Designing a nanobody against a coiled coil domain-containing protein

The target is a coiled coil domain-containing protein from Pseudomonadota.

Target sequence, possibly a single domain: MADLEHYKAKLNAQLDEWKADLDKMRAKADSKSADARKEMNESIEALESKLAQGRSKLEELRGASTEAFESMRAGANNAWDSIKEAFDKAKSKF

Starting nanobody, numbered sequentially rather than by an antibody scheme: DVQLQESGGGLVQAGGSLRLSCAASGSVSLIFSMGWWRQAPGKEREFVARIYDNGGTALADSVKGRFTISIDSAENTLALQMNRLKPEDTAVYYCFAGAPQKYWGQGTQVTVSS

The two are predicted to dock like this:
Amino acid sequence: MADLEHYKAKLNAQLDEWKADLDKMRAKADSKSADARKEMNESIEALESKLAQGRSKLEELRGASTEAFESMRAGANNAWDSIKEAFDKAKSKF
Amino acid sequence: DVQLQESGGGLVQAGGSLRLSCAASGSVSLIFSMGWWRQAPGKEREFVARIYDNGGTALADSVKGRFTISIDSAENTLALQMNRLKPEDTAVYYCFAGAPQKYWGQGTQVTVSS
């Protein structure tokens, strides 16, 4: 029980960190001319989608029984790896 | 899923004002951004304005100083206040929302007569 709640808390903290990164990227893009912003804005939209998917997955975990937790854990880890990869890839454009 | 419904379009003289609204329903807690794009006859759809969930806004250079974007987060209703309208602002205006995927409204016509 405590380990499951700690795991969910860690996942949520990571989403919050990525949200802060997204907000920095948004601010940087807003400082650019319209032409310079296009590729940055496309990346921002992709990251928004990934974060929304992460929040949706976390809500599934919060609603799951302890017995379902292990079967959902691999999917959650894969989702978080995908979000991290997207943020790492996008950094070069900001 | 998110559903978007625009309203407030119409015919207005140059120099006039219109206020567009876009009501969002469905999975609105997953929305990270909302905004407006427009498409004039024979042209590609172009960005007009957006607002982020953190309150940050951006407007296209062609509308800065004339348009204001806002959101009533309690009702999930996006608004675009359009002042000092020009014939060049004539277009179909589309509401969009950024969430797990992009969602679009069906559009509302704005026609500015000279």
């Amino acid at each position: 029980m405590a380990d499951l709640e700690h795991y969910k808390a860690k996942l949520n903290a990571q989403l919050d960190e990525w949200k802060a990164d997204l907000d920095k990227m948004r601010a940087k893009a807003d400082s650019k001319s319209a032409d310079a912003r296009k590729e940055m804005n496309e990346s921002i939209e992709a990251l928004e989608s990934k974060l929304a998917q992460g929040r949706s997955k976390l809500e599934e975990l919060r609603g799951a029984s302890t017995e379902a937790f292990e079967s959902m854990r691999a999917g959650a880890n894969n989702a978080w790896d995908s979000i991290k990869e997207a943020f790492d890839k996008a950094k070069s454009k900001f | 899923d998110v559903q978007l419904q625009e309203s407030g379009g119409g015919l207005v003289q140059a120099g006039g004002s219109l206020r567009l609204s876009c009501a969002a329903s469905g999975s609105v807690s997953l929305i990270f951004s909302m905004g407006w794009w427009r498409q004039a006859p024979g042209k590609e759809r172009e960005f007009v304005a957006r607002i982020y969930d953190n309150g940050g806004t951006a407007l296209a250079d062609s509308v800065k100083g004339r348009f204001t974007i806002s959101i009533d987060s309690a009702e999930n209703t996006l608004a675009l206040q359009m002042n000092r309208l020009k014939p060049e602002d004539t277009a179909v205006y589309y509401c969009f929302a950024g969430a797990p995927q992009k969602y679009w409204g069906q559009g509302t016509q704005v026609t500015v007569s000279s």

All structures here are predicted, and every effect on binding is computed from them rather than measured.

1. Problem: The binder's F32, in CDR1, rests against target K19, E48, L51, A52 and R55, and its backbone hydrogen-bonds to target R26. Binder Y52 leans on that same arginine, while A99 grazes target E48, S49 and A52. What do F32W, Y52Q and A99Y do together? Solution: They are predicted to diminish binding greatly, so the starting design remains the current lead. No reliable complex emerges. Larger rings may crowd the interface, or glutamine may cover the arginine poorly, but these effects cannot be separated.

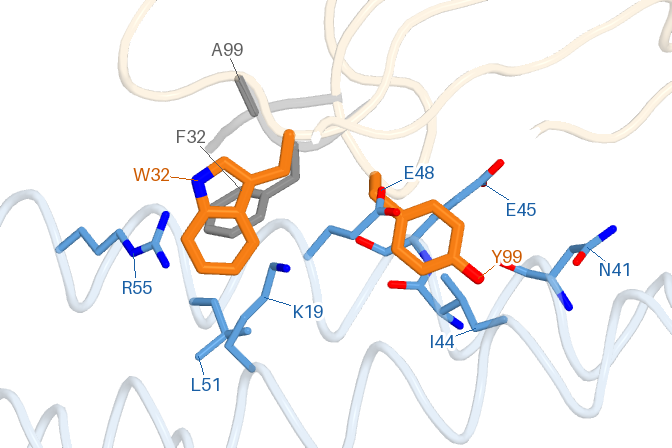
F32W and A99Y are overlaid near target K19, E45, E48 and R55, with old side chains gray, new ones orange and target residues blue. The close-ups each come from a single predicted structure, whose polar contacts are dashed; only those that persist from model to model count as bonds in the text.

2. Problem: Next to binder F32, S33 lightly brushes target E48, and in CDR2, R50 forms a salt bridge with target D30. How does a variant with F32Y, S33N and R50F fare? Solution: It is a much poorer predicted binder and is dropped. Its placement on the target is uncertain. Phenylalanine cannot keep the salt bridge, although either CDR1 mutation could also contribute.

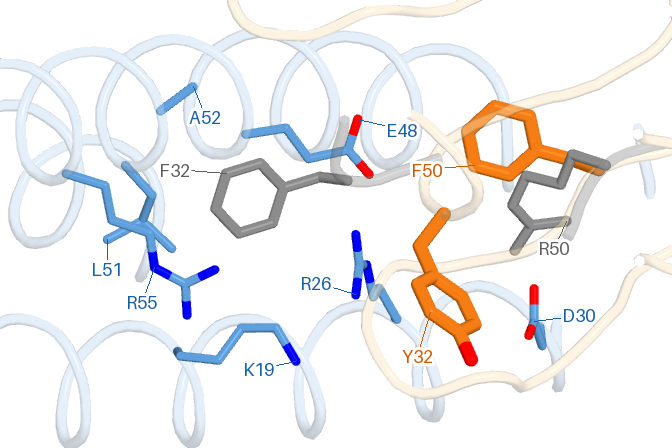
F32Y and R50F are overlaid near target K19, R26, D30 and R55.

3. Problem: The binder's A58, in CDR2, only just reaches target D30. What follows from A58N alone? Solution: Computed binding goes up sharply, and this variant becomes the current lead. N58 also makes only glancing contact with D30, so its contacts do not explain the gain. A polar amide may simply be a better neighbor for a carboxylate than a methyl group is.

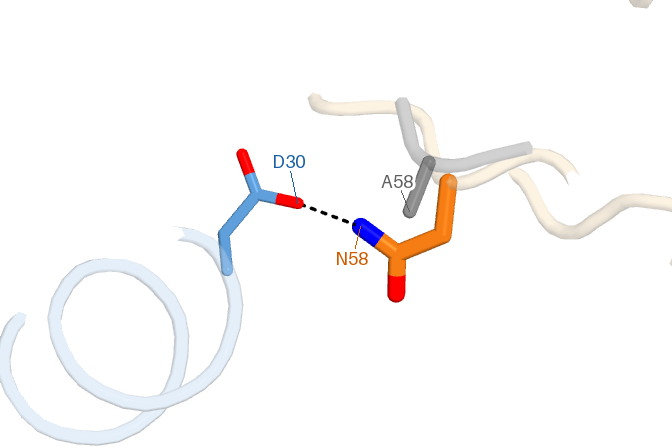
A58N is shown beside target D30.

4. Problem: Binder F32 still lies against target L51 and A52 and the long side chains of K19, E48 and R55. What happens with another ring, through F32H? Solution: The mutation is computed to be highly unfavorable and is not kept. No dependable binding arrangement is found. Since nothing else changes, the loss belongs to position 32, where the smaller, more polar histidine probably cannot reproduce the packing of a benzene ring.

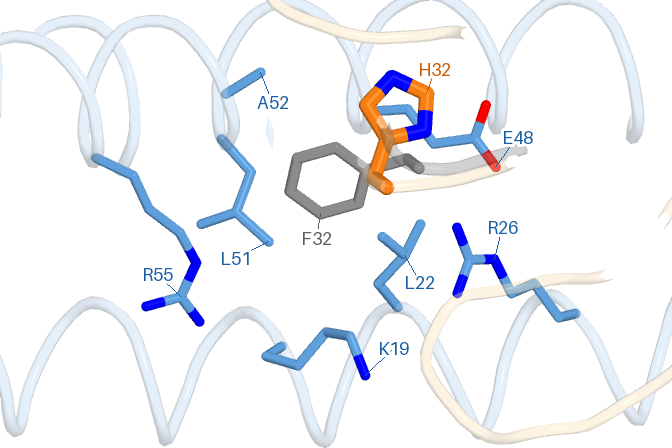
F32H is shown among target K19, L22, E48, L51, A52 and R55.

5. Problem: In the current lead, binder R50 merely skims target N41 and E45, S33 brushes target E48, and F32 occupies the patch around target L51. What is the effect of F32M, S33N and R50L? Solution: They are expected to hurt binding badly, and the lead stands. The nanobody finds no convincing position. Losing the ring at 32 is a plausible cause, though this variant does not isolate it.

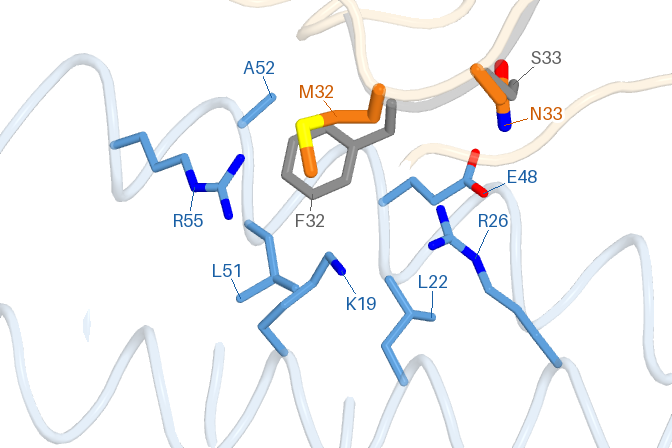
F32M and S33N are overlaid near target K19, R26, E48 and L51.

6. Problem: In CDR3, binder P100 sits against target A52 and hydrogen-bonds through its backbone to target S49. Binder F32 has target R55 among its packing partners. What do F32Y and P100S bring? Solution: They are predicted to boost binding, and both join N58 in the current lead. Y32 keeps most of the ring's contacts and now hydrogen-bonds to R55. S100 retains the backbone bond to S49 but loses the packing on A52. Either the new hydrogen bond or a less constrained loop could account for the gain.

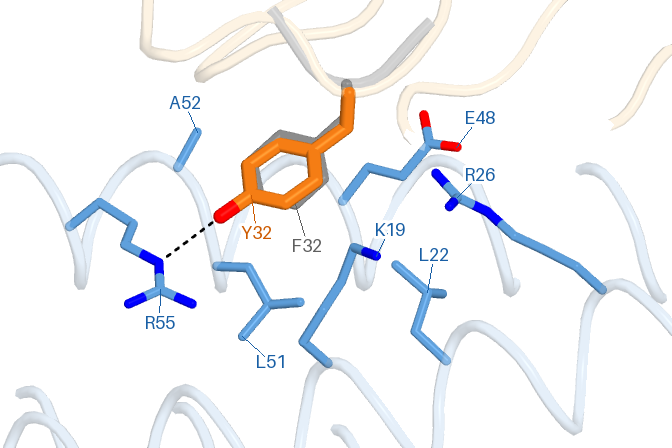
F32Y is shown with target K19, R26, E48, L51, A52 and R55.

7. Problem: Binder Y32 now covers the patch around target L51, while G98 scarcely meets target E48. Where do Y32V and G98D take the design? Solution: Computed binding falls steeply, and neither is kept. No trustworthy complex is obtained. Valine is probably too short to replace the ring, and aspartate would bring negative charge close to target E45 and E48.

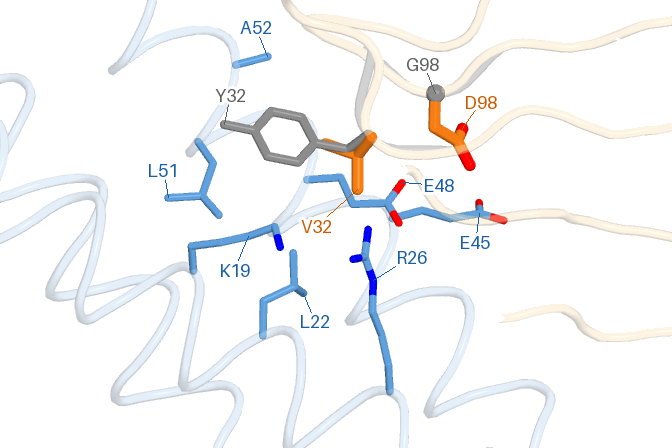
Y32V and G98D are overlaid near target E45, E48, L51 and A52.

8. Problem: Binder S100 contacts target S49 through a backbone hydrogen bond. What does removing its side chain with S100G do? Solution: The result is a far poorer predicted binder, so serine stays. G100 makes the same backbone bond, which leaves the loss unexplained by contacts. One possibility is that glycine makes CDR3 too flexible, whereas serine and proline hold its shape better.

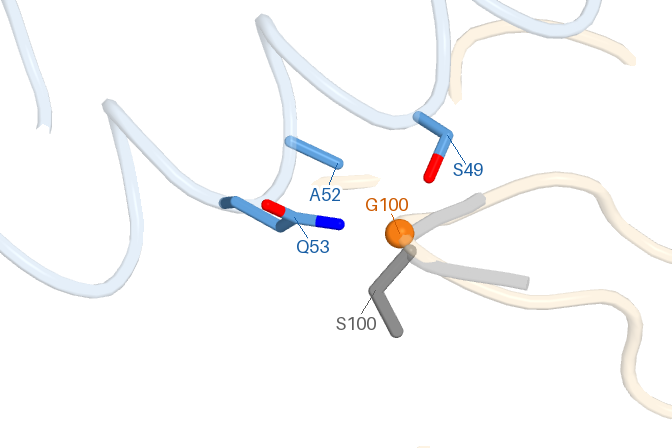
S100G is shown beside target S49, A52 and Q53.

9. Problem: Binder D53 forms salt bridges with target K19 and R26, despite lying near the like-charged target D23. Binder N54 touches and hydrogen-bonds to D23, and N58 by now hydrogen-bonds to target D30. How do D53W, N54R and N58K play out? Solution: They are computed to be strongly unfavorable and are discarded. The nanobody moves elsewhere: W53 meets target Y7, K10 and L11, R54 engages target N77 and D81, and K58 pairs with target D88. These new contacts apparently cannot make up for the original polar network of CDR2.

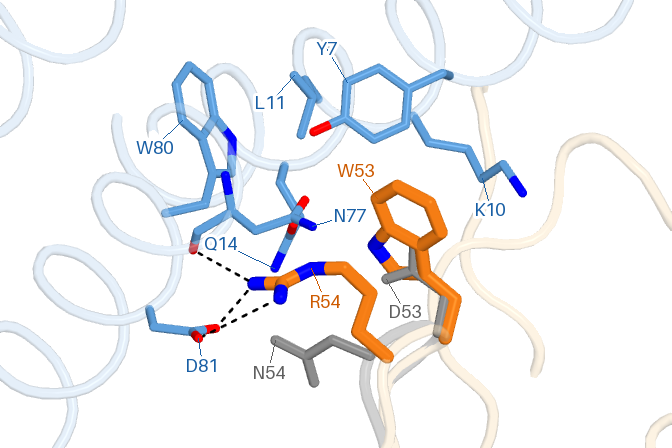
D53W and N54R are shown in an overlay with target Y7, K10, L11, N77 and D81.

10. Problem: In the current lead, binder S33 hydrogen-bonds to target E48, Y52 rests on target R26, and the S100 backbone bonds to target S49. What comes of S33P, Y52V and S100N? Solution: They are predicted to diminish binding severely, leaving the lead unchanged. The model cannot place this variant with confidence. Proline removes a hydroxyl and restricts the backbone, and valine offers the arginine less surface, so several causes are possible.

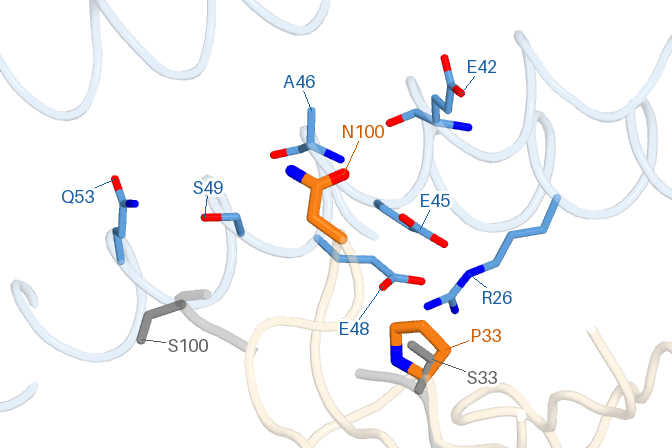
S100N and S33P are overlaid near target R26, E48, S49 and Q53.

11. Problem: Binder Y32 hydrogen-bonds to target R55, and A99 grazes target E48, S49 and A52. What happens with Y32F and A99G? Solution: Computed binding goes down, and the lead is retained. F32 packs against R55 in place of the hydrogen bond, while G99 keeps the same faint contacts. The cost could come from the missing hydroxyl or from a looser CDR3.

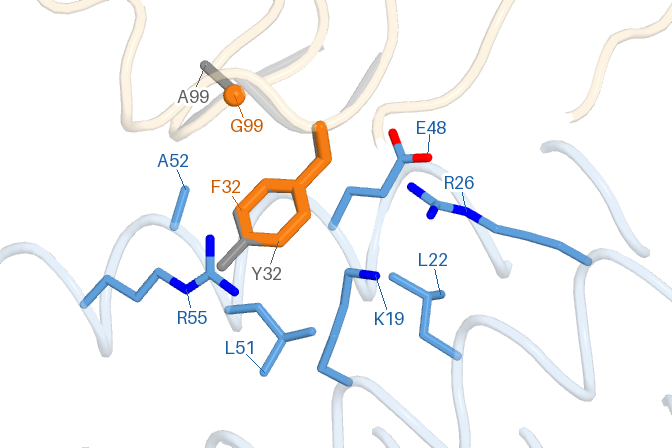
Y32F and A99G are shown with target K19, E48, L51, A52 and R55.

12. Problem: Binder D53 pairs with target K19 and R26, and binder K102 forms a salt bridge with target E45. How does the interface respond to D53E and K102D? Solution: The pair is expected to hurt binding greatly and is set aside. No well-defined complex results. Reversing the charge at 102 likely turns attraction to E45 into repulsion, and the longer acid at 53 may also fit less well.

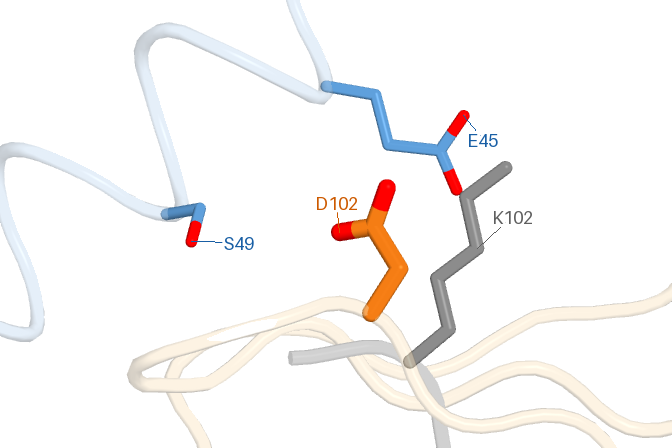
K102D is shown beside target E45 and S49.

13. Problem: Binder Y52 lies on target R26, A99 sits lightly by target E48, S49 and A52, and K102 pairs with target E45. What do Y52E, A99L and K102R yield? Solution: They give a much poorer predicted binder, which is not carried forward. Its binding position is unresolved. Arginine preserves the charge at 102, so suspicion falls more naturally on the lost ring at 52 or the added bulk at 99.

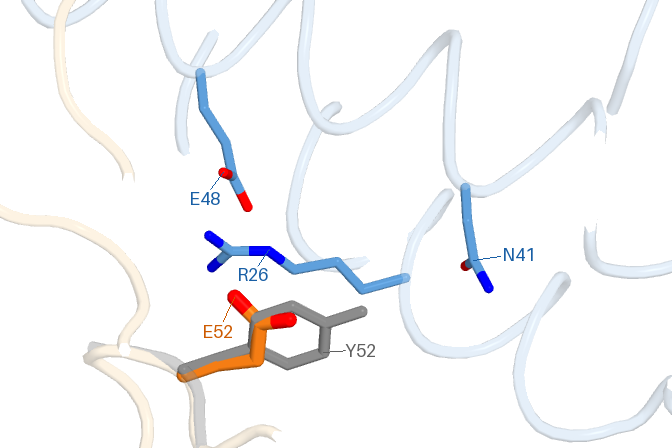
Y52E is overlaid near target R26, N41 and E48.

14. Problem: Binder Y32 bonds to target R55, G98 hardly reaches target E48, and K102 pairs with target E45. What is the result of Y32F, G98I and K102R? Solution: The combination is computed to be favorable and becomes the current lead. F32 resumes its earlier packing, I98 lies against E45 and E48, and R102 keeps the salt bridge. The backbone bond to target S49 passes from binder S100 to A99, and binder N54 stops packing against target D23. Isoleucine plausibly helps by covering the carbon portions of the glutamates, but no variant tests it alone.

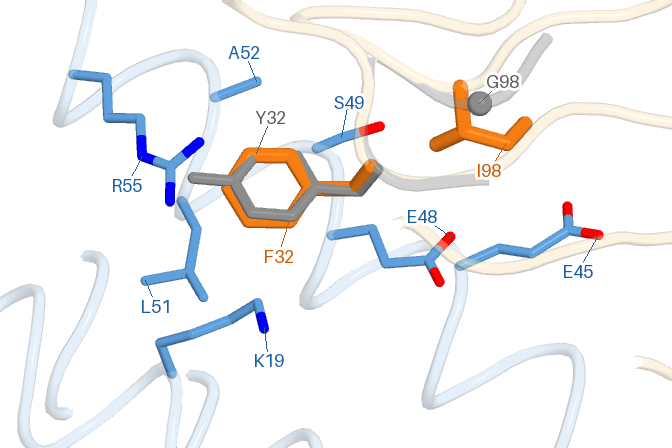
Y32F and G98I are shown with target E45, E48, L51 and R55.

15. Problem: Binder Y52 still rests on target R26, and R102 holds the salt bridge to target E45. What do Y52W and R102L change? Solution: Computed binding drops a long way, so the lead stays. The nanobody docks differently, with W52 against target K19, L22 and D23 and hydrogen-bonded to D23, while L102 only skims E45. The missing charge pair and the larger ring may each encourage that shift.

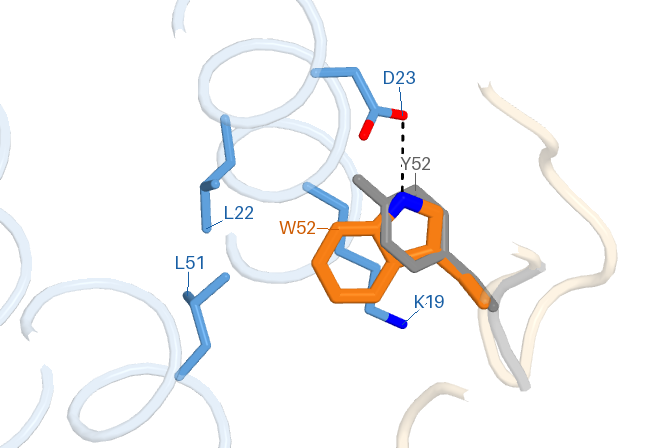
Y52W is shown in an overlay with target K19, L22, D23 and L51.

16. Problem: Binder S33 hydrogen-bonds to target E48, D53 bridges target K19 and R26, and I98 lies against target E45 and E48. How do S33R, D53N and I98F fare? Solution: They are expected to hurt binding severely and are not adopted. No credible docking arrangement appears. Neutral asparagine cannot form the salt bridges, and enlarging both 33 and 98 may overcrowd the space around E48.

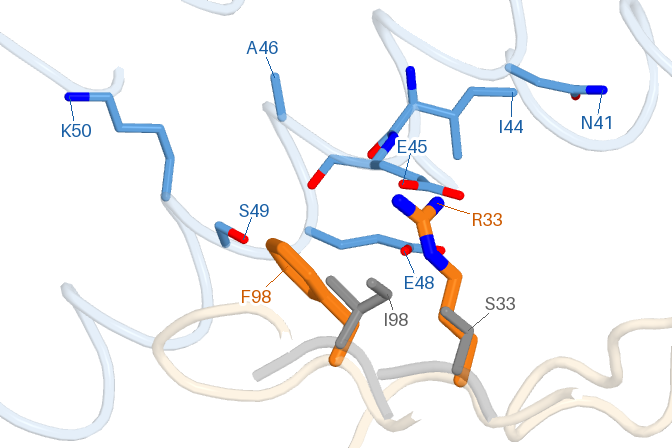
I98F and S33R are overlaid near target I44, E45, E48 and S49.

17. Problem: Binder F32 covers the patch around target L51, I98 contacts target E45 and E48, and the S100 backbone now bonds to target Q53. What follows from F32L, I98R and S100P? Solution: They are predicted to diminish binding greatly, and the lead is kept. The nanobody relocates, placing L32 on target Y7 and K10, R98 by target N77 and D81, and P100 on target K10, L11, Q14 and W80. Earlier leads accommodate proline at 100, which makes disrupted packing at 32 or 98 the likelier explanation.

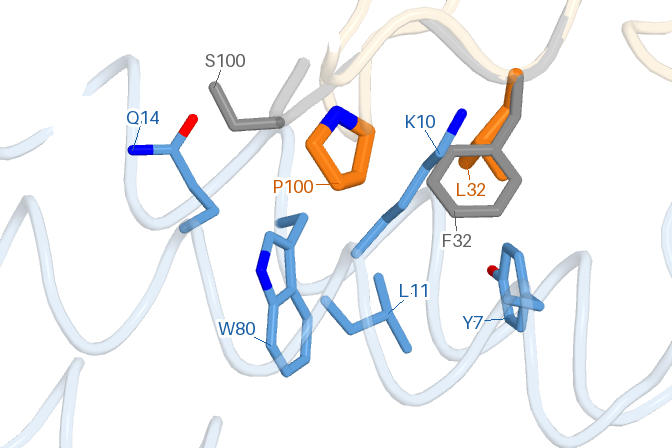
F32L and S100P are shown in an overlay with target Y7, K10, L11, Q14 and W80.

18. Problem: Binder S29 lightly touches target R55, and N54 hydrogen-bonds to target D23. What do S29E and N54H do? Solution: Predicted binding is essentially unchanged, and the current lead stays. E29 finds no lasting contact, despite its potential attraction to R55. H54 packs against D23 instead of hydrogen-bonding to it, which may be a roughly even trade.

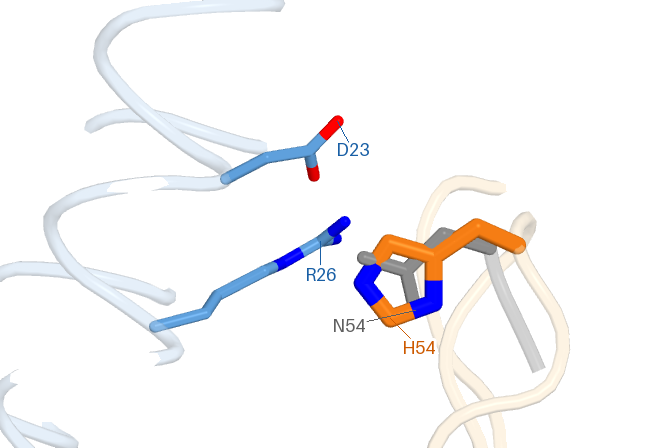
N54H is shown beside target D23 and R26.

The best design overall is variant 14, which differs from the start by A58N, G98I, P100S and K102R. It is a far better predicted binder than the starting nanobody, and its interface is modelled with confidence.

Final sequence: DVQLQESGGGLVQAGGSLRLSCAASGSVSLIFSMGWWRQAPGKEREFVARIYDNGGTNLADSVKGRFTISIDSAENTLALQMNRLKPEDTAVYYCFAIASQRYWGQGTQVTVSS

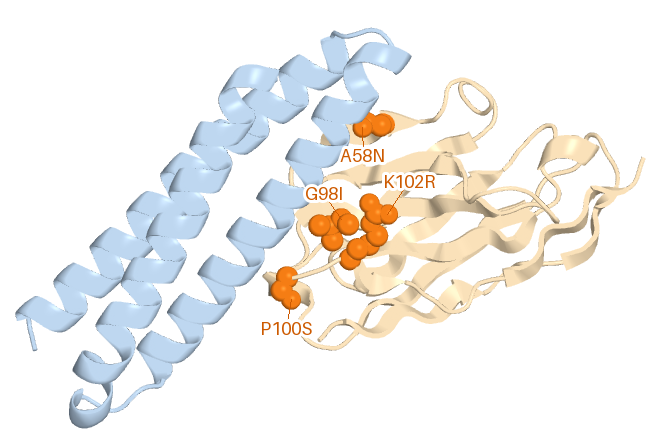
The whole final complex is shown with the target pale blue, the binder pale orange and the side chains that differ from the start as orange spheres.

The predictions favor a binder with phenylalanine or tyrosine at position 32, seated among target K19, E48, L51, A52 and R55. Beside it in CDR1, L30 packs against target R55 and S56, and the small S33 hydrogen-bonds to target E48.

In CDR2, they favor tyrosine at 52 against target R26, aspartate at 53 for target K19 and R26, and asparagine at 58 by target D30. That asparagine is the only gain traced to a single mutation, while the preferences at 52 and 53 are inferred from combined changes. Position 54 appears to accept asparagine or histidine beside target D23.

In CDR3, the favored arrangement has isoleucine at 98 against target E45 and E48, alanine and serine at 99 and 100 with their backbones bonded to target S49 and Q53, and a positive side chain at 102 for target E45.

The clearest things to avoid are histidine at 32 and glycine at 100, each of which sharply lowers predicted binding on its own. With less certainty, because the mutations come in groups, the predictions also disfavor tryptophan or nonaromatic residues at 32, bulk at 33 or 99, replacing Y52 or D53, and giving up the positive charge at 102.